The target is an RNA polymerase sigma factor 70 region 4 type 2 domain-containing protein from a marine sediment metagenome.

Target sequence: MKKNLTDKQVQAYRLVSGEFEGLSTDEAAKHMGITPQAINRLLSRAKKIYPKLFPLLTKQEVDVKALHVLGWGNEDIADKLQVSLSRISQIIGAINEKQNTVCRRPIKMLTYHIGMDSKIRRKF

Starting nanobody, numbered sequentially along the chain: QVQLVESGGGLVQPGGSLRLSCAASGFTLDDSSMYWVRQAPGKGPEWLSHMSALPRGLKYTDSVKGRFTISRDNAKNTLYLQMNSLKPDDTAVYYCVAIDYPFNNSVYWGQGTQVTVSS

A model of the two together, with the target as the first chain:
């Protein structure tokens, strides 16, 4: 079933969501020539139409989640994104709180470690 | 029960084309973020392409832009990856991945299909 977001709602989502641009509401408002309050109204209406898009993740949260889903260990994620291991743990906690879930590797994913680049670990 | 089954892999010469399929059951494709992932021998997994349910929700990694096209057929509940101008570096196992939208806790992987690009 397709959802009928307006062009402005799609634009606001793409500007603010870490899936795309990941801008602050202030930056997105400046980009669209509207107030930050108008951005929030667009996103609130979008949430009513398509609740699966929400809550929004930041760009950093999306980057961490993407690698985590691929089976990267937290130390390797930290090294790849050039942030501390404790910061990765904080980001995963923030994702879990937003999504009411434990952010875990998928059951069937490969476990990846940088030292294993010379062979495939195993299939799911 | 959610299931993803990839097919269409094989041996192909450099410059050739393949079309991968990912047949989905247990959910509808237009309710999920769909991805193609590959893992080359001795390399970590790599996100290639993303199709979200949002209008204009397509993304490609730089290494495949212009050569690979993600698409879907909602009537067959099937995701596709059209791969053109294949290079030896494209040799990998290719996986279809569904993530409950966006980046929620439900992640489903197919079993993978081998693509080998060699003379």
């Amino acid at each position: 079933m397709k959802k009928n977001l307006t062009d402005k709602q799609v634009q606001a989502y793409r500007l603010v969501s870490g899936e795309f641009e990941g801008l602050s509401t202030d930056e997105a408002a400046k980009h669209m020539g509207i107030t930050p309050q108008a951005i929030n109204r667009l996103l609130s209406r979008a949430k009513k139409i398509y609740p699966k898009l929400f809550p929004l993740l930041t760009k950093q949260e999306v980057d961490v989640k993407a690698l985590h889903v691929l089976g990267w260990g937290n130390e390797d994620i930290a090294d790849k994104l050039q942030v501390s291991l404790s910061r990765i743990s904080q980001i995963i906690g923030a994702i879990n709180e937003k999504q009411n879930t434990v952010c875990r590797r998928p059951i069937k994913m490969l476990t990846y470690h940088i030292g294993m680049d010379s062979k495939i670990r195993r299939k799911f | 029960q959610v299931q993803l089954v990839e097919s269409g892999g094989g041996l192909v010469q450099p410059g050739g084309s393949l079309r991968l399929s990912c047949a989905a059951s247990g959910f509808t494709l237009d309710d999920s973020s769909m991805y193609w992932v590959r893992q080359a021998p001795g390399k970590g997994p790599e996100w290639l392409s993303h199709m979200s349910a949002l209008p204009r929700g397509l993304k490609y990694t730089d290494s495949v832009k212009g050569r690979f096209t993600i698409s879907r057929d909602n009537a067959k509940n099937t995701l596709y990856l059209q791969m053109n101008s294949l290079k030896p570096d494209d040799t990998a196992v290719y996986y279809c991945v569904a993530i409950d939208y966006p980046f929620n806790n439900s992640v489903y992987w197919g079993q993978g299909t081998q693509v080998t690009v060699s003379s």

Every structure and every effect on binding described here comes from a computed prediction of the complex, and none has been measured.

The first mutant has two mutations in the binder's CDR3: tryptophan in place of Tyr101 and isoleucine in place of Pro102. Both original residues lie against target Lys52, and the tyrosine also touches target Leu53. The result is a large predicted loss. The mutant cannot be placed reliably on the target, so contacts offer no explanation, and neither mutation can be singled out. The starting design remains the reference, the best design so far, on which each new mutant is built and against which it is judged.

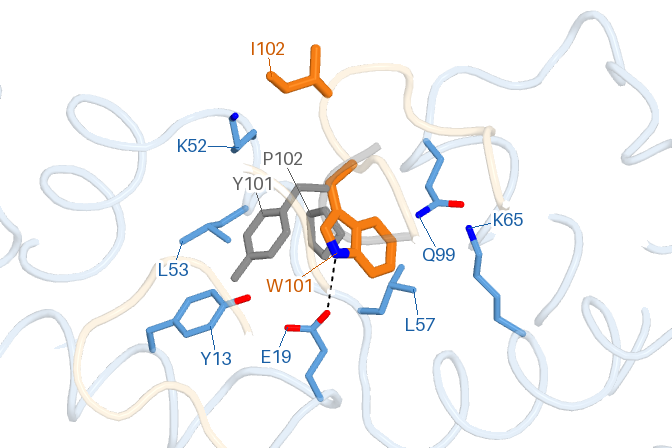
Tryptophan in place of Tyr101 and isoleucine in place of Pro102, with old side chains gray, new ones orange and target residues, including Lys52 and Leu53, blue. Only one of the repeated predictions is pictured each time, with dashes for its possible hydrogen bonds; the text follows the consensus of the predictions, so the two can differ.

In CDR2, asparagine goes in place of Leu54, which rests against target Tyr13 and Leu53. This mutant ranks worse and is dropped. Its position on the target is uncertain, but a polar amide is probably a poor substitute for leucine on this hydrophobic patch.

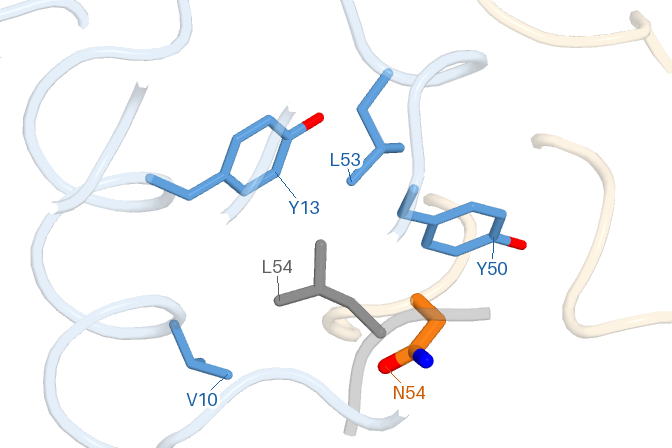
Asparagine in place of Leu54, with target Val10, Tyr13, Tyr50 and Leu53.

Next come isoleucine in place of Ala53 and aspartate in place of Ile99. The alanine, in CDR2, touches target Tyr50, while Ile99, in CDR3, has no consistent partner. The pair is predicted to be helpful and becomes the reference. Ile53 reaches target Lys52 and Leu53 as well as Tyr50, and Asp99 forms a salt bridge with target Lys65. The binder shifts, and its Tyr101 trades target Lys52 for Gln99. Fuller nonpolar packing, the new charge pair or both could be responsible.

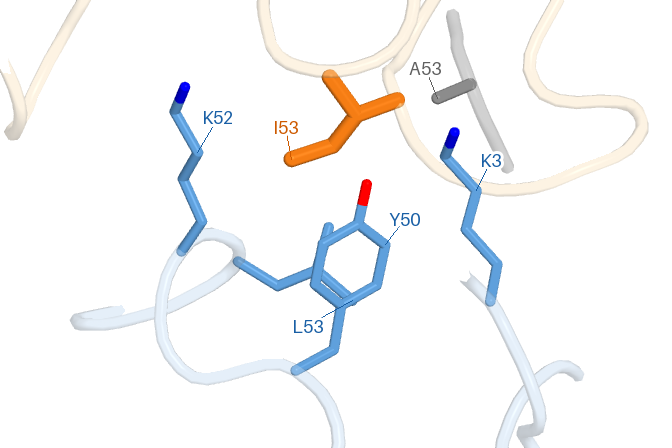
Isoleucine in place of Ala53, with target Tyr50, Lys52 and Leu53.

Now take phenylalanine in place of Ser52 and alanine in place of Leu54, both in CDR2. The serine only grazes target Glu19 and Phe20, whereas the leucine sits against target Tyr13 and Leu53. A loss is predicted, and the reference stands. In a shifted pose, Phe52 meets target Glu19, and binder residues 107 to 109 add contacts with target Thr101 and Arg104, but Ala54 scarcely reaches target Tyr50 and Leu53. Together with the asparagine mutant, this suggests that position 54 needs nonpolar bulk, though the phenylalanine may share the blame.

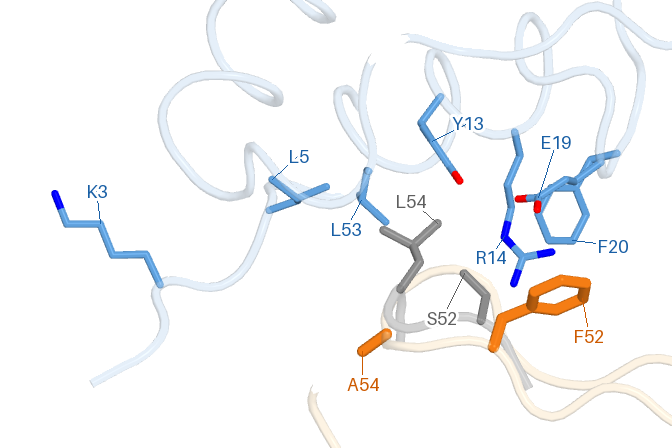
Phenylalanine in place of Ser52 and alanine in place of Leu54, with target Tyr13, Glu19, Phe20 and Leu53.

Another mutant pairs tyrosine in place of Asp31, in CDR1, with glutamine in place of Ile53. The aspartate's backbone hydrogen-bonds to target Lys52, and the isoleucine touches target Tyr50, Lys52 and Leu53. It ranks far worse and is discarded. No dependable complex emerges to explain why. Removing a negative charge near a lysine and making a nonpolar contact polar are both plausible costs.

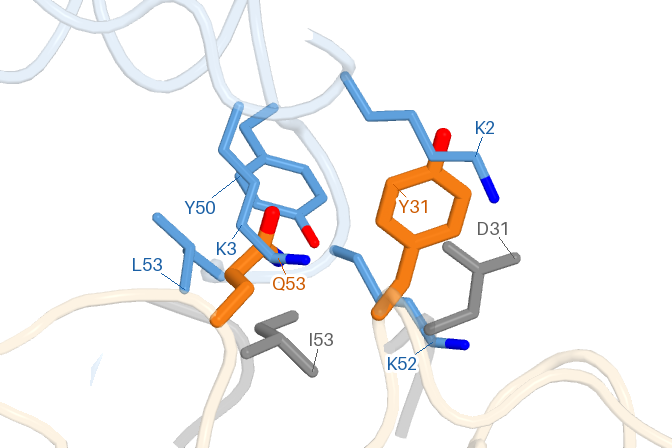
Tyrosine in place of Asp31 and glutamine in place of Ile53, laid onto the reference pose, with target Tyr50, Lys52 and Leu53.

Consider glutamine in place of Ser32 with isoleucine in place of Val107. The CDR1 serine brushes target Lys52. The CDR3 valine touches target Val69 and Cys103, while its backbone pairs with that of target Val102 and Arg104 in a strand. The mutations are predicted to be harmless, but bring no gain and are not kept. Gln32 stays peripheral, and Ile107 adds contact with target Thr101. The backbone pairing survives and may matter more than an extra methyl group.

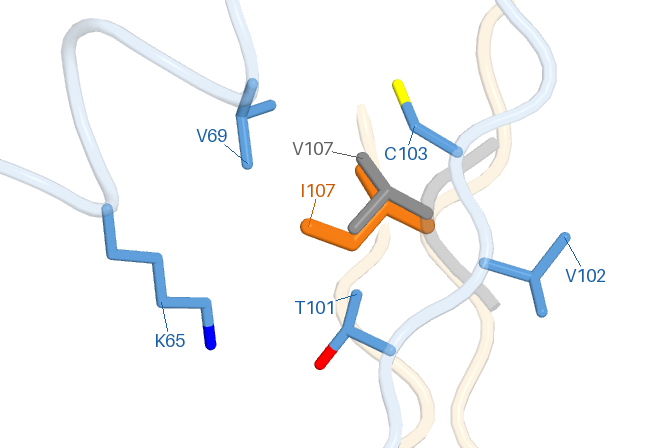
Isoleucine in place of Val107, with target Val69, Thr101, Val102 and Cys103.

Valine in place of Ile53 shortens the side chain that lies against target Tyr50, Lys52 and Leu53. The ranking is essentially unchanged, so isoleucine stays. Valine still touches target Tyr50 and Leu53, which suggests that reaching the lysine from here is dispensable.

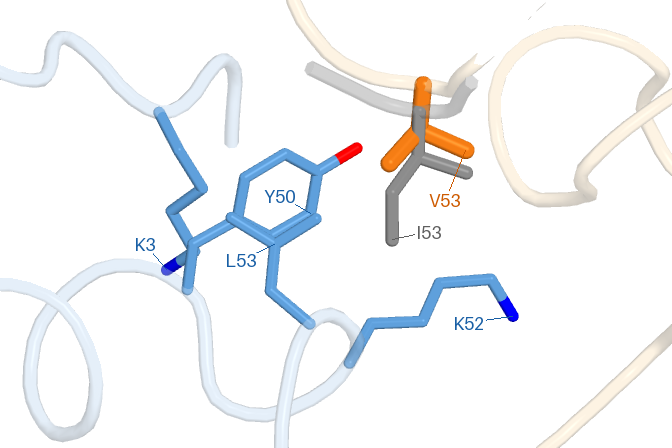
Valine in place of Ile53, with target Tyr50, Lys52 and Leu53.

Leucine in place of Ile53, facing those same target residues, comes together with glutamine in place of Pro55, a CDR2 residue with no regular partner. This mutant ranks level with the reference and is not adopted. Leu53 of the binder keeps target Lys52 and Leu53 but leaves Tyr50, and Gln55 finds no lasting contact. Position 53 appears to accept several nonpolar shapes.

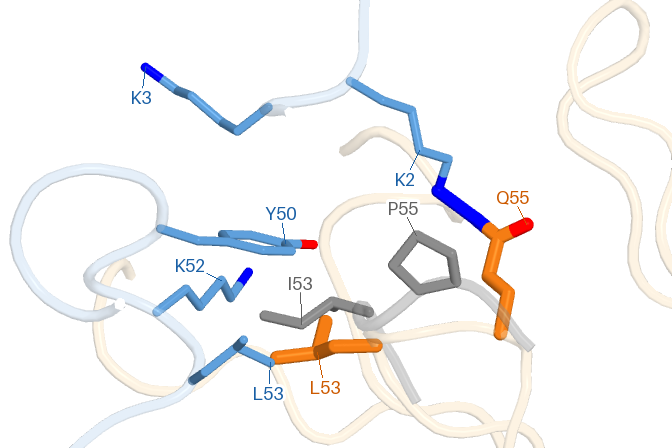
Leucine in place of Ile53 and glutamine in place of Pro55, with target Tyr50, Lys52 and Leu53.

In CDR1, arginine goes in place of Ser33, which makes no sustained contact with the target. The outcome is a predicted gain, and this mutant becomes the reference. Arg33 lies against target Glu19 and forms a salt bridge with it, while hydrogen-bonding to target Tyr13 and the backbone of target Lys52. The likely reason is that arginine spans a gap that serine cannot, bringing positive charge and hydrogen-bond donors to a cluster of acceptors.

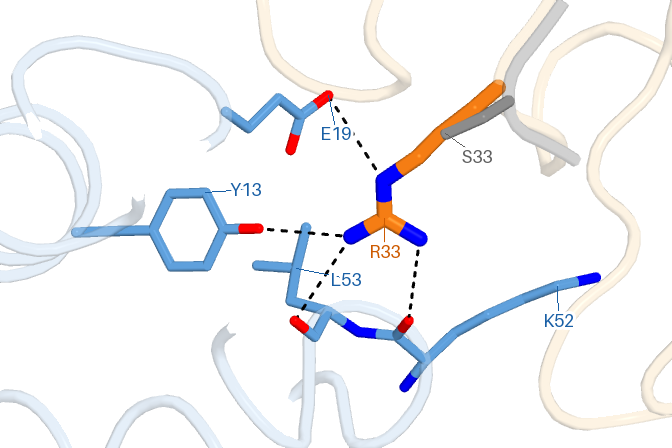
Arginine in place of Ser33, with target Tyr13, Glu19, Lys52 and Leu53.

The next mutant carries leucine in place of Arg33 and arginine in place of Tyr101. Arg33 holds the polar network just described, and Tyr101 now touches target Pro55 and Gln99 and hydrogen-bonds to the backbone of target Lys98. The combination is predicted to be harmful and is set aside. Leu33 hardly meets target Glu19, Arg101 sits near the positive target Lys65, and binder Lys59 leaves target Phe20. The lost network and the charge repulsion may both contribute.

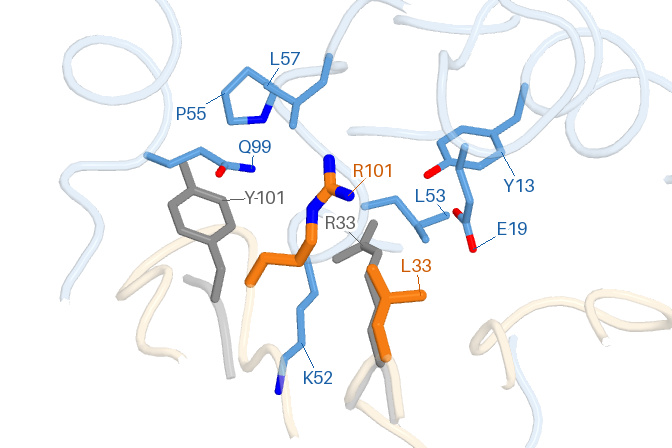
Leucine in place of Arg33 and arginine in place of Tyr101, with target Tyr13, Glu19, Pro55 and Gln99.

Within CDR3, proline in place of Tyr101 is combined with asparagine in place of Ser106. The tyrosine contacts target Pro55, Lys98 and Gln99, and the serine skims target Thr101 and Val102. Neither gain nor loss is predicted, leaving the reference as it is. Pro101 touches target Lys52, and Asn106 remains marginal. Binder Trp109 picks up target Arg104, while binder Asp31 loses its backbone hydrogen bond to target Lys52. An aromatic ring at 101 does not seem essential.

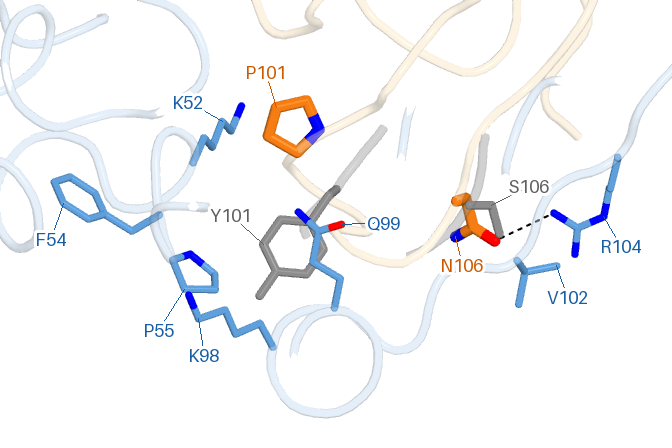
Proline in place of Tyr101 and asparagine in place of Ser106, with target Lys52, Pro55, Gln99 and Val102.

Tryptophan in place of Tyr101 now appears alone, again replacing the ring beside target Pro55, Lys98 and Gln99. It ranks about the same and is not kept. The binder adopts a different pose, with Trp101 touching target Leu57 and hydrogen-bonding to the backbone of target Pro55, while its own backbone bonds to target Arg104. This tolerance casts suspicion on Ile102 in the first mutant, although the surrounding sequence has since changed.

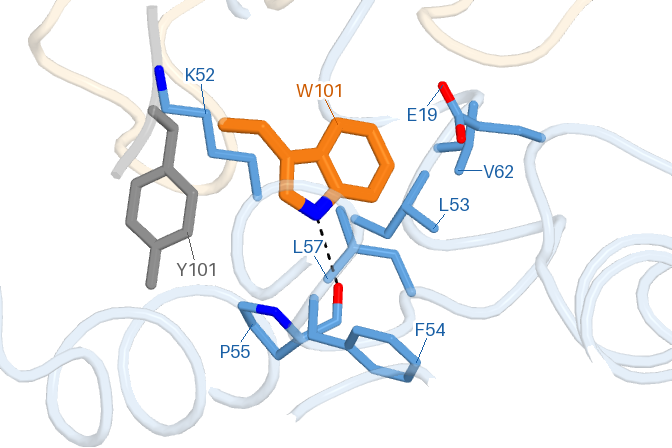
Tryptophan in place of Tyr101, with the reference binder laid onto the new pose, near target Pro55, Leu57 and Val62.

Back in CDR2, valine goes in place of Pro55, which at this stage lightly touches target Arg14. The mutant ranks worse, so proline stays. The pose shifts, with Val55 meeting target Phe20 and binder Leu54 reaching target Tyr50. However, binder Arg56 loses its backbone hydrogen bond to target Arg14, and binder Lys59 and Tyr101 leave target Phe20 and Pro55, respectively. Since glutamine is tolerated here in an earlier double mutant, the trouble may be how branched valine repositions the loop, more than the absence of proline.

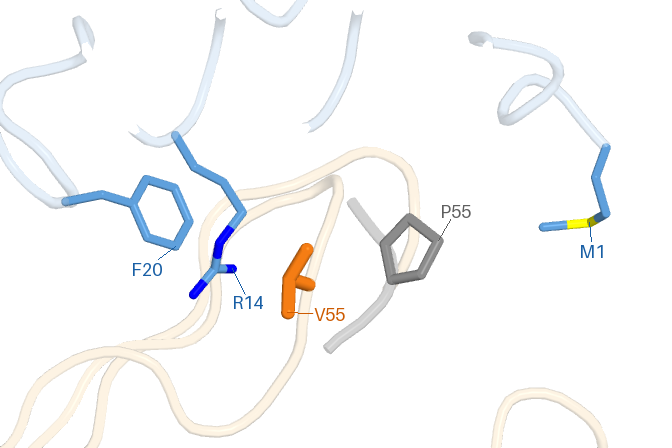
Valine in place of binder Pro55, with target Met1, Arg14 and Phe20.

Glutamate in place of Pro102 puts an acid where CDR3 rests against target Lys52. The mutation is predicted to be helpful and joins the reference. Glu102 preserves the packing and adds a salt bridge to that lysine. The charge pairing apparently outweighs what is lost elsewhere: the backbone hydrogen bond from binder Asp31 to target Lys52, the contact of binder Lys59 with target Phe20, and the bond from binder Tyr101 to the backbone of target Lys98.

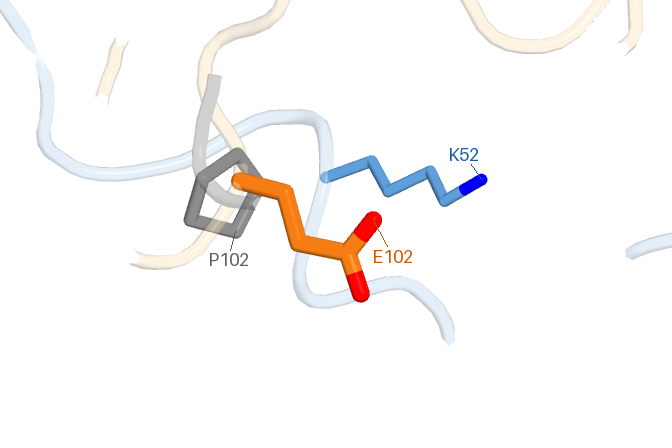
Glutamate in place of Pro102, with target Lys52.

Tryptophan in place of Tyr101 returns on this reference, where the tyrosine touches target Leu57. The predicted effect is neutral, and tyrosine is retained. The larger ring contacts target Glu19, Leu57, Val62 and Gln99, and the residue's backbone hydrogen-bonds to that glutamine, which binder Asn105 no longer lies against. A wider spread of contacts need not improve a design.

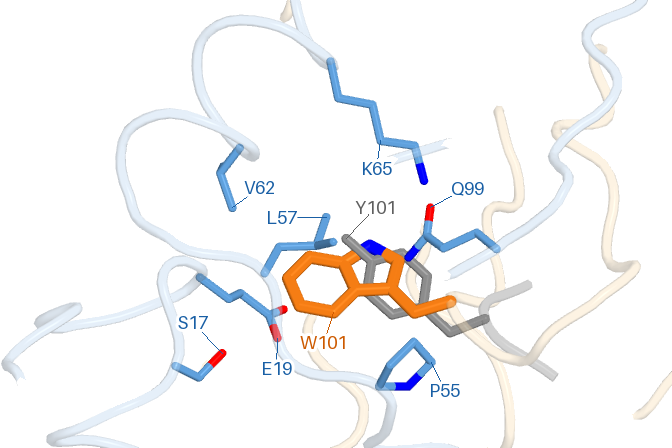
Tryptophan in place of Tyr101, with target Glu19, Leu57, Val62 and Gln99.

Now consider tryptophan in place of Asp31. In the current reference, this aspartate hydrogen-bonds to target Tyr50 and lies against target Lys52 in a salt bridge. The predicted loss is large, and the mutation is rejected. Trp31 touches both residues and bonds to the lysine through its backbone, but binder Ile53 comes away from target Tyr50. A new salt bridge from binder Asp100 to target Lys52 does not compensate. Position 31 seems to need a small acid, which also fits the earlier mutant with tyrosine here.

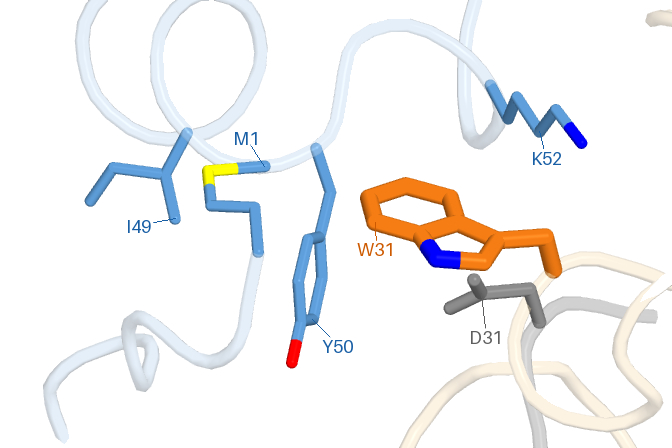
Tryptophan in place of Asp31, with target Ile49, Tyr50 and Lys52.

Proline in place of Ile53 alters the CDR2 residue that now touches target Tyr50 and Leu53. The ranking hardly moves, and the reference is unchanged. Pro53 keeps only the tyrosine contact. Hydrogen bonds disappear between binder Arg33 and the backbone of target Lys52, and between binder Ser52 and target Glu19. Possibly in compensation, binder Asp100 and Tyr101 engage target Lys52, and binder Ser106 hydrogen-bonds to target Arg104.

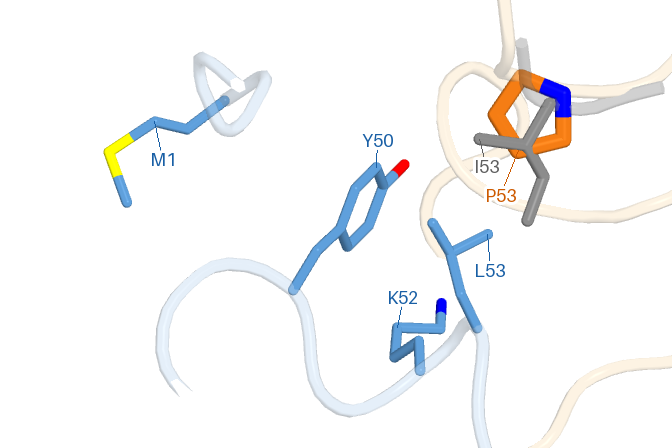
Proline in place of Ile53, with target Tyr50, Lys52 and Leu53.

Serine in place of Arg33 is paired with phenylalanine in place of Glu102. The arginine engages target Glu19, Tyr13 and the backbone of Lys52 and Leu53, and the glutamate pairs with target Lys52. This mutant ranks far worse and is dropped. Ser33 only grazes target Glu19, and Phe102 touches the lysine without balancing its charge. Binder Asp31 and Ser52 also lose their hydrogen bonds to target Tyr50 and Glu19, respectively. Losing the salt bridges is the likely cause, though each mutation's share is unknown.

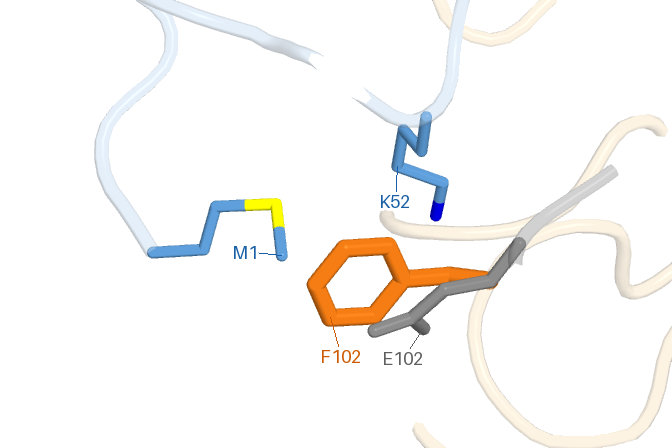
Phenylalanine in place of Glu102, with target Met1 and Lys52.

The best design overall carries arginine in place of Ser33, isoleucine in place of Ala53, aspartate in place of Ile99 and glutamate in place of Pro102. It ranks far better than the start, and its interface is predicted with moderate confidence.

Its sequence: QVQLVESGGGLVQPGGSLRLSCAASGFTLDDSRMYWVRQAPGKGPEWLSHMSILPRGLKYTDSVKGRFTISRDNAKNTLYLQMNSLKPDDTAVYYCVADDYEFNNSVYWGQGTQVTVSS

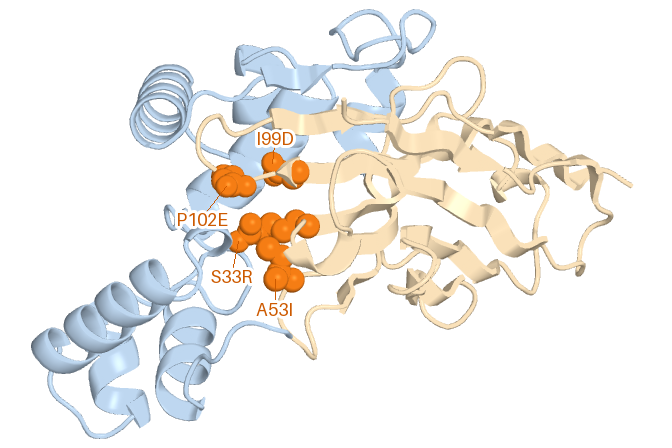
The whole final complex, with the target pale blue, the binder pale orange and the side chains that differ from the start as orange spheres.

Against this target, the predictions chiefly favor well-placed complementary charges. Single mutations support arginine at binder position 33, facing target Glu19 and Tyr13, and aspartate at 31 and glutamate at 102, both facing target Lys52. Aspartate at 99 pairs with target Lys65, but its benefit is never separated from that of binder Ile53.

They also favor nonpolar cover for target Tyr13, Phe20, Tyr50 and Leu53. Binder position 54 does best with leucine among the residues tried, whereas 53 accepts isoleucine, valine, leucine or proline. Elsewhere in the modelled complex, binder Asn105 and Val107 pair with the target strand from Val102 to Arg104, with isoleucine also tolerated at 107. Framework residues Val37, Pro45, Trp47 and Trp109 surround target Leu70, though no mutant tests their importance.

The changes to avoid, according to the predictions, are aromatic residues in place of the acids facing target Lys52, removal of Arg33, a small or polar residue at 54, valine at 55 and possibly a positive charge at 101 near target Lys65. Extra bulk at binder position 101 brings no predicted gain.